# A minibinder for a P-II family nitrogen regulator

The target, a P-II family nitrogen regulator from Bacteroidota: MKKIEAIIRRSKYRIVKEALHQQGISFFSYWDVTGVGNEQKGSVYRGVSYSTSDIQRRYLSIVVNDEYEQIAINAILTAAKTGEVGDGKIFVSDIKEAYRIRTSEQGNATI

The starting binder, 88 residues long: GRLTFREALELAEDVLENGTPEELYDLMLILMSHIDDVIDKHEINVYGHNNQEMFEAAAKYFAEDAQKRFRKLYKRAKKIIKEWKENQ

The site on the target includes a basic patch (Arg9, Arg10, Lys12, Arg14 and Arg58), a stretch bearing Tyr45, Val48, Tyr50 and Thr52, and a loop with Glu84 and Val85. All structures and effects described here are computed, and none has been confirmed by experiment. Each step makes replacements in the parent, the best binder so far, and is compared with it.

## Along helix 2

How does Asp40→Glu + Tyr47→Gly alter the interaction? The predicted interaction is about the same, so the parent stays. Glu40, at the end of helix 2, keeps the salt bridges that Asp40 makes with the target's Arg10 and Arg58. Gly47, in the following loop, gives up the tyrosine's packing on target Ile15. Both changes may be tolerated, or their effects may cancel.

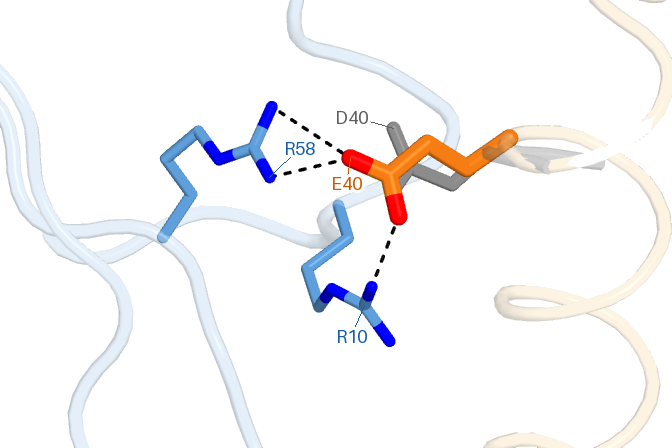
Asp40→Glu beside Arg10 and Arg58, with the old side chain gray, the new one orange and target residues blue. Here and below, any dashes link polar atoms that lie close in one sampled model; only those that persist from model to model count as bonds in the text.

Would Tyr25→Lys be worth keeping? Yes, predicted binding improves, and this becomes the parent. Both side chains lie against the target's Val85, so the direct contact explains little. The binder's Tyr74 gains packing on target Glu84, and a flexible, positive side chain may suit this spot near an acidic loop better than a rigid ring.

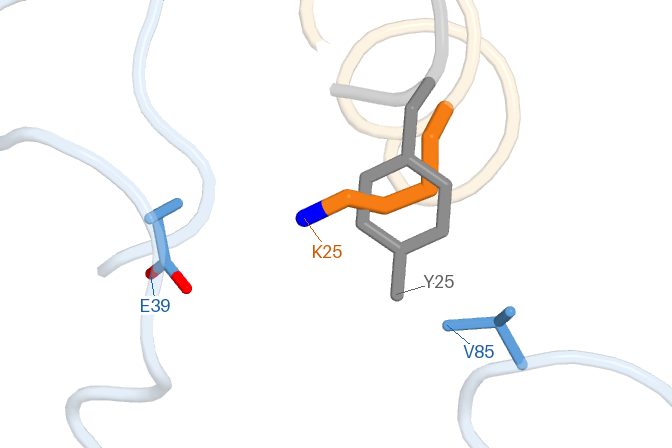
Tyr25→Lys with target Glu39 and Val85.

Which direction does binding move with Asp37→Ala? Upward, in the prediction, and Ala37 is carried forward. Asp37 forms a salt bridge with target Arg10, which alanine only grazes. Meanwhile the binder's Asp36 gains a salt bridge to target Arg9, and its Ile30 gains packing on target Ser51 and Thr52. With Asp40 already pairing with Arg10, a second acid may be surplus, and removing it may let the helix settle better.

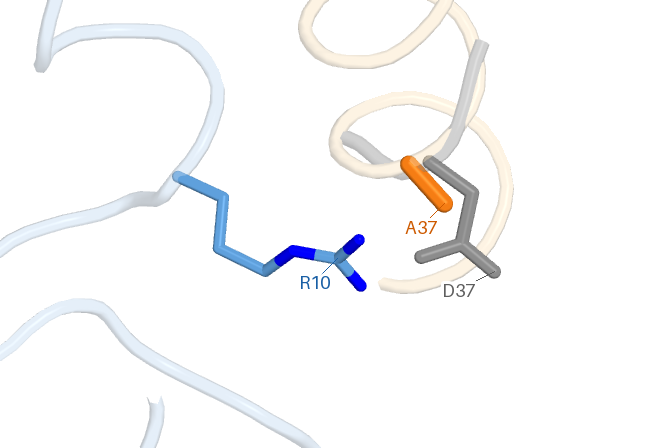
Asp37→Ala beside target Arg10.

What happens to binding if Glu23→Met is introduced? It is expected to stay put, and the parent is unchanged. Near the start of helix 2, methionine rests on the target's Tyr45 just as glutamate does. That contact seems to gain little from a more hydrophobic side chain.

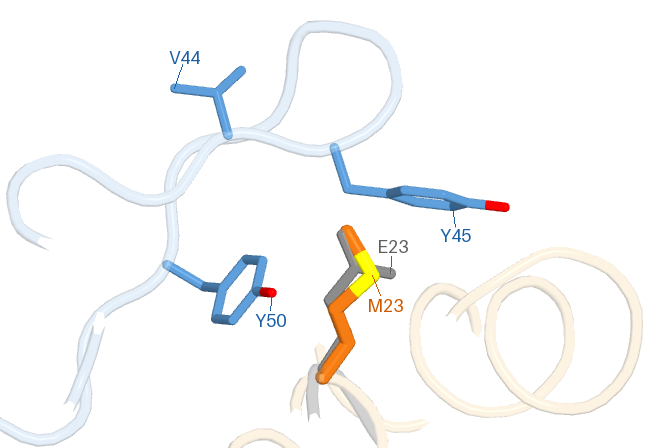
Glu23→Met with target Val44, Tyr45 and Tyr50.

What does Leu29→Glu do to the interaction? The modelled interaction is diminished, so Leu29 stays. In the middle of helix 2, leucine packs against the target's Thr52 and Val85, whereas glutamate only brushes these and Ile55. A carboxylate is probably a poor fit for such a largely nonpolar surface.

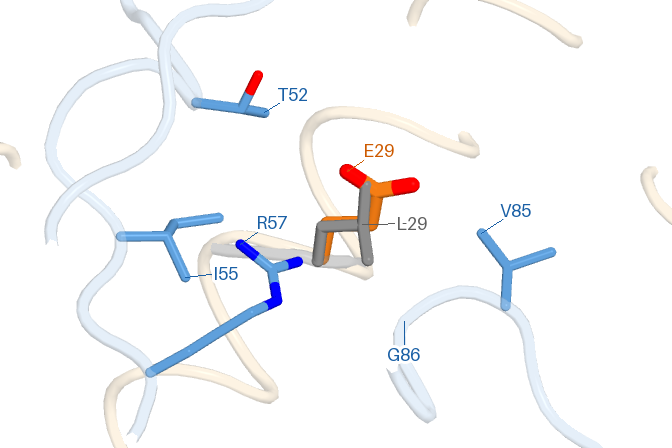
Leu29→Glu among target Thr52, Ile55, Arg57, Val85 and Gly86.

## Helix 2 and the loops

Is Val46→Met + Asn50→His worth adopting? No, predicted binding declines sharply. Both sit in the loop before helix 3. Val46 makes a backbone hydrogen bond with target Lys12, which Met46 lacks, and His50 loses the asparagine's packing on target Glu84. The salt bridge from binder Asp36 to target Arg9 also goes. The loop may be displaced, though neither replacement can be blamed alone.

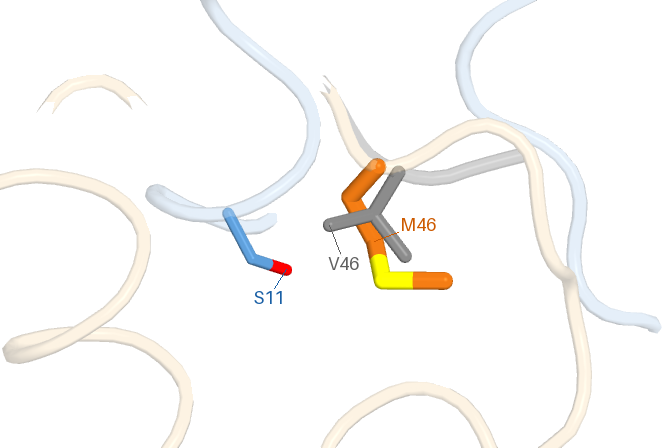
Val46→Met near target Ser11.

Which way does binding move with Asp26→Ala + Asp40→Glu? Steeply downward in the model, and the pair is dropped. Asp26 lies against target Thr52, while Ala26 touches target Tyr50 instead. Glu40 again keeps both arginine salt bridges. Its earlier tolerance casts suspicion on Ala26, but that step had a different parent and partner, so the cause is not isolated.

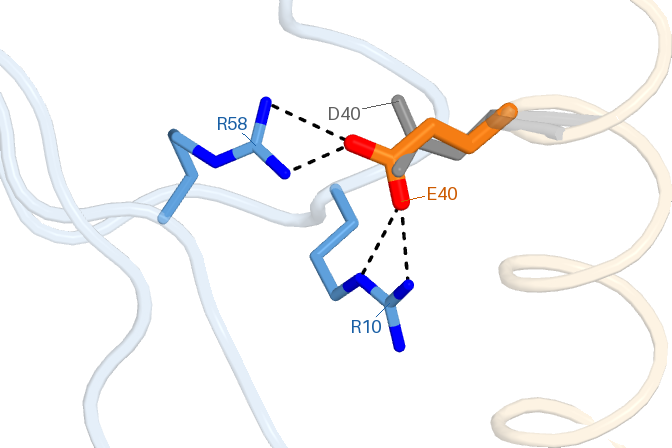
Asp40→Glu with target Arg10 and Arg58.

Suppose Leu29→Lys is introduced: what happens to binding? It is predicted to decrease greatly, and leucine stays. Lysine still meets target Thr52 but loses Val85, and farther away the binder's Asp40 loses its salt bridge to target Arg10. Since both charges fare worse here, the position probably needs hydrophobic bulk spanning Thr52 and Val85.

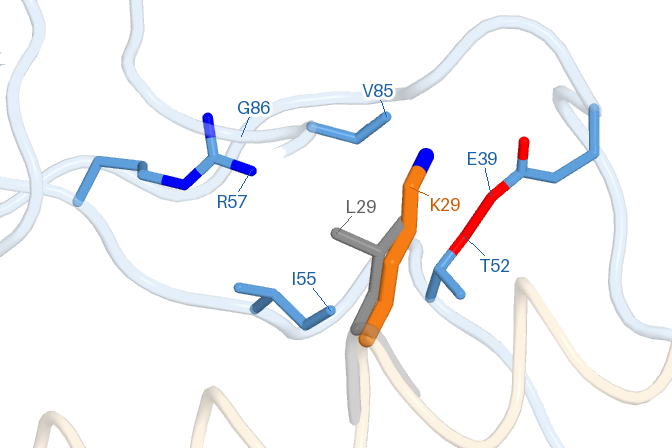
Leu29→Lys among target Glu39, Thr52, Ile55, Arg57, Val85 and Gly86.

How does Arg2→His affect the interaction? It leaves the computed interaction essentially unaltered and is not kept. At the binder's N-terminus, arginine only skims target Asp54, and histidine finds no lasting partner, so little seems at stake. The bridge from binder Asp40 to target Arg10 disappears here too, suggesting that its loss need not be costly.

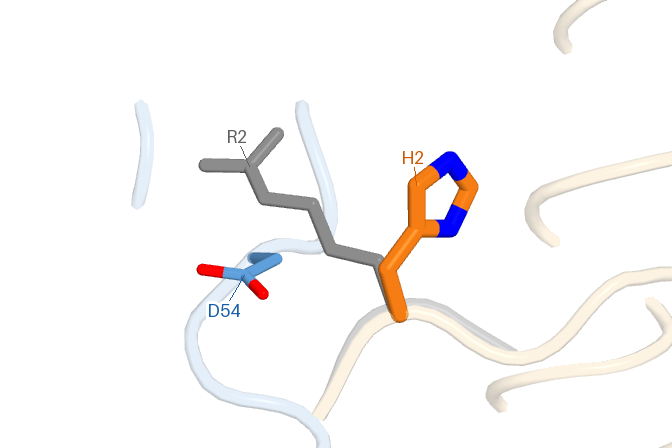
Arg2→His near target Asp54.

Would Lys25→Tyr be worth keeping? No, predicted binding falls a long way, and Lys25 remains. Restoring tyrosine gives fuller packing on target Val85, which lysine scarcely reaches in this parent. The contacts do not explain the loss, but it agrees with the earlier preference for lysine: more contact is not always better.

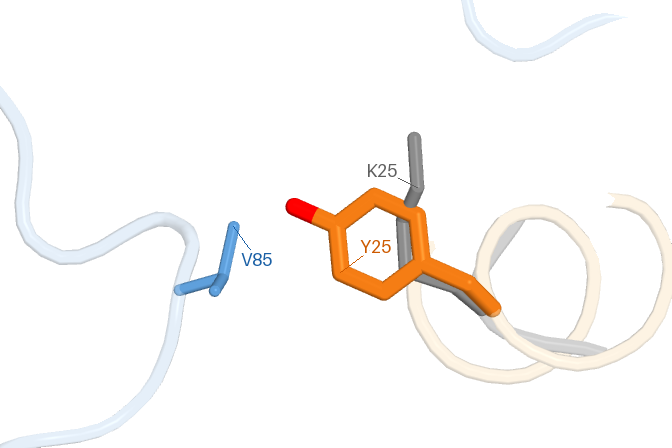
Lys25→Tyr beside target Val85.

## Around helices 1 and 3

Which direction does binding take with Tyr47→Glu + Asn51→Glu? Upward, by prediction, and the pair joins the parent. Glu47 packs on target Ile15 as tyrosine does. On helix 3, Glu51 gives up the asparagine's backbone hydrogen bond with target Glu84 but adds packing and a salt bridge with target Arg9. The binder's Lys78 also comes to rest on Glu84. The added negative charge plausibly suits the basic patch, despite Glu51 lying close to Glu84, though the credit cannot be divided.

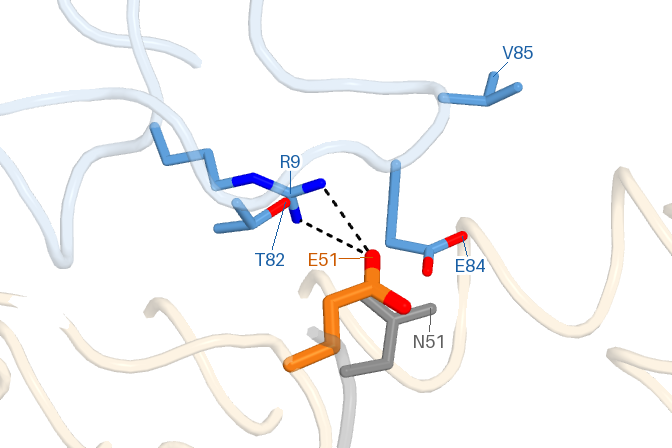
Asn51→Glu with target Arg9, Thr82, Glu84 and Val85.

What happens to binding with Gly19→Tyr? Predicted binding decreases heavily, so glycine stays. In the turn between helices 1 and 2, Gly19 hardly touches target Tyr45, and tyrosine makes no stable contact. Helix 2 shifts its contacts: Leu29 leaves target Thr52, and Ile30 leaves target Tyr50 and Ser51, both moving to target Ile55. The turn may need backbone angles that glycine adopts most easily.

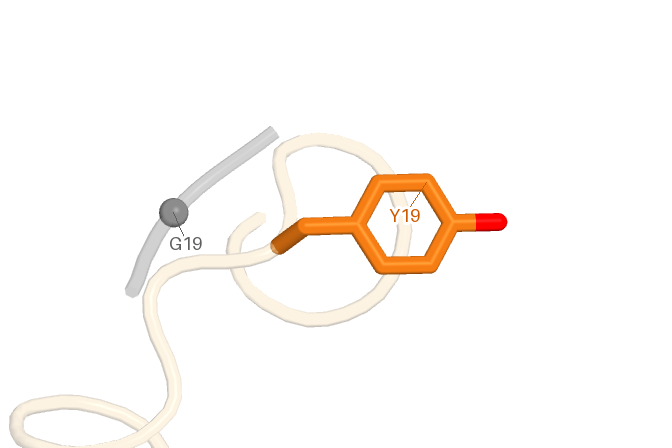
Gly19→Tyr, with the old binder laid onto the new pose and no target residue near enough to be drawn.

How does Leu11→Gln change the interaction? The modelled interaction weakens, and Leu11 is retained. From helix 1, leucine nestles against the target's Tyr45, Val48 and Tyr50, while glutamine keeps only a faint touch on Tyr45. A polar amide presumably cannot stand in for leucine in this hydrophobic cluster.

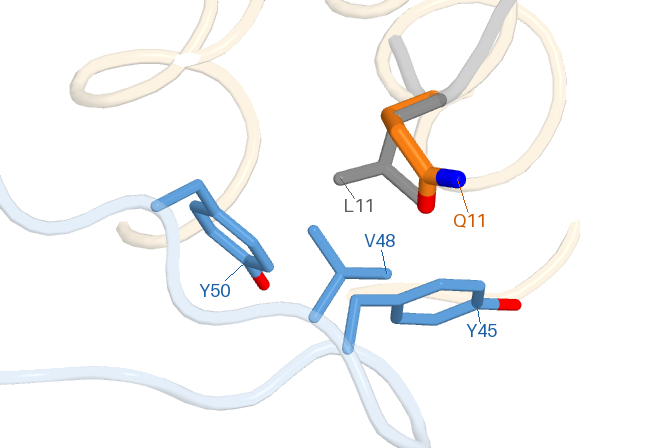
Leu11→Gln with target Tyr45, Val48 and Tyr50.

## The basic patch and the Tyr50 face

Is Asp40→Gln + Gly48→Asp worth adopting? No, computed binding declines steeply. Neutral Gln40 still lies on target Arg10 but loses the salt bridges to both Arg10 and Arg58. Asp48, like glycine, makes only marginal contact with target Lys12. Either the missing charge or a strained loop could be responsible.

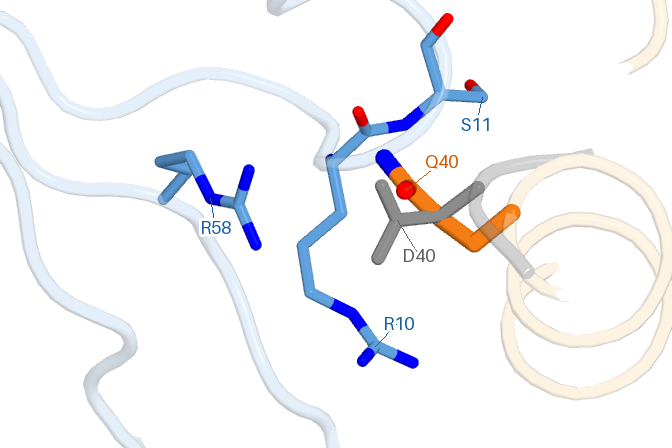
Asp40→Gln with target Arg10, Ser11 and Arg58.

Which way does binding go with Asp26→Glu + Glu51→Lys? Far downward in the prediction, so the parent stands. Glu26 keeps its contact with target Thr52 and adds a hydrogen bond to target Tyr50, but sits near the like charge of target Glu39. Lys51 trades the salt bridge with target Arg9 for one with target Glu84, while the binder's Lys78 loses its own bridge to Glu84. Repulsion at either position may outweigh the new bonds.

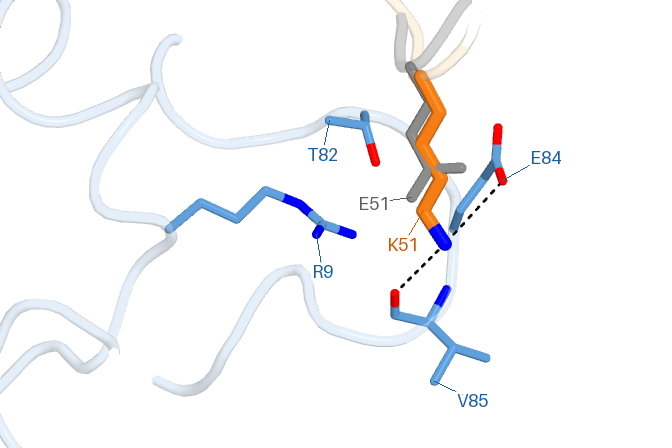
Glu51→Lys with target Arg9, Thr82, Glu84 and Val85.

Suppose Glu51→Asp is introduced: what happens to binding? It is expected to decrease greatly, and Glu51 stays. Aspartate keeps the salt bridge to target Arg9 but no longer packs against it, and binder Lys78 stops packing on target Glu84. With the charge unchanged, glutamate's extra methylene appears to supply reach that matters.

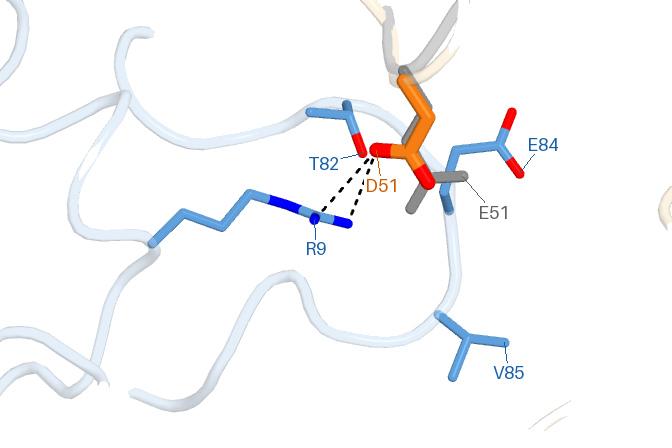
Glu51→Asp with target Arg9, Thr82, Glu84 and Val85.

How does Leu27→Ile alter the interaction? The predicted interaction barely changes, and the parent is kept. Both side chains pack from helix 2 onto target Tyr50, although the binder's Leu3 loses its contact with that ring. Either branched hydrophobic shape seems to serve.

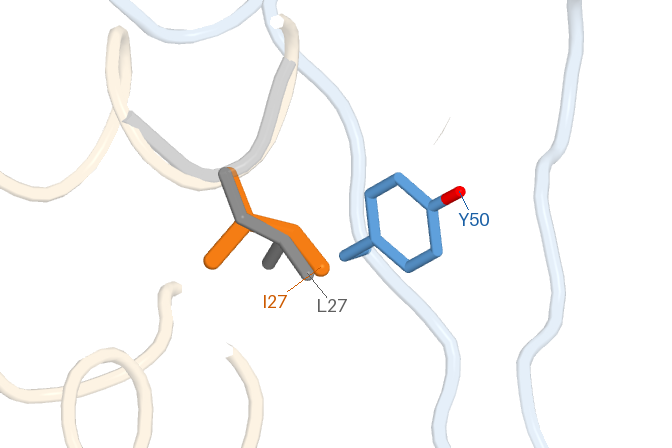
Leu27→Ile beside target Tyr50.

## What the target wants

The best design carries Tyr25→Lys + Asp37→Ala + Tyr47→Glu + Asn51→Glu. It is predicted to bind far better than the starting binder, and its interface is modelled with confidence.

Its sequence: GRLTFREALELAEDVLENGTPEELKDLMLILMSHIDAVIDKHEINVEGHNEQEMFEAAAKYFAEDAQKRFRKLYKRAKKIIKEWKENQ

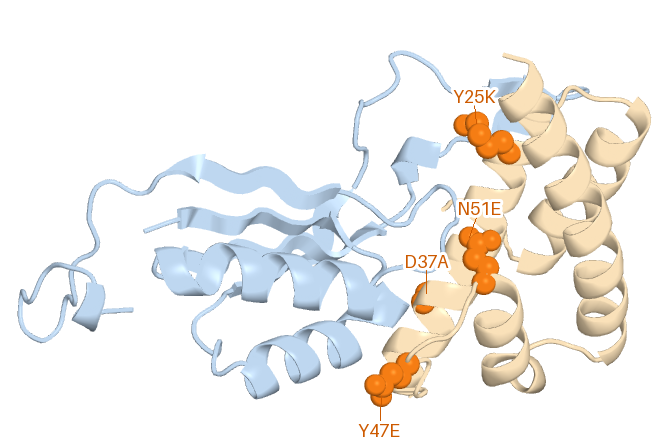
The final complex, with the target pale blue, the binder pale orange and side chains that differ from the start as orange spheres.

The predictions favor hydrophobic side chains along one part of the site: binder Leu11 against target Tyr45, Val48 and Tyr50, binder Leu29 across target Thr52 and Val85, and leucine or isoleucine at position 27. Glutamine at 11 and either charge at 29 are disfavored.

At the basic patch, they favor carefully placed acids. Binder Glu51 reaches target Arg9, where the shorter aspartate does much worse. Binder Asp36 also pairs with Arg9, and Asp40 with Arg10 and Arg58, though neither is tested alone. Alanine beats aspartate at 37, so a salt bridge is not automatically a gain.

Elsewhere in the binder, the models prefer lysine to tyrosine at 25 and glycine to tyrosine at 19. Asp26, Val46, Gly48 and Asn50 are safest left alone, although that evidence comes only from paired replacements. Positions 2 and 23 appear tolerant of the replacements tried.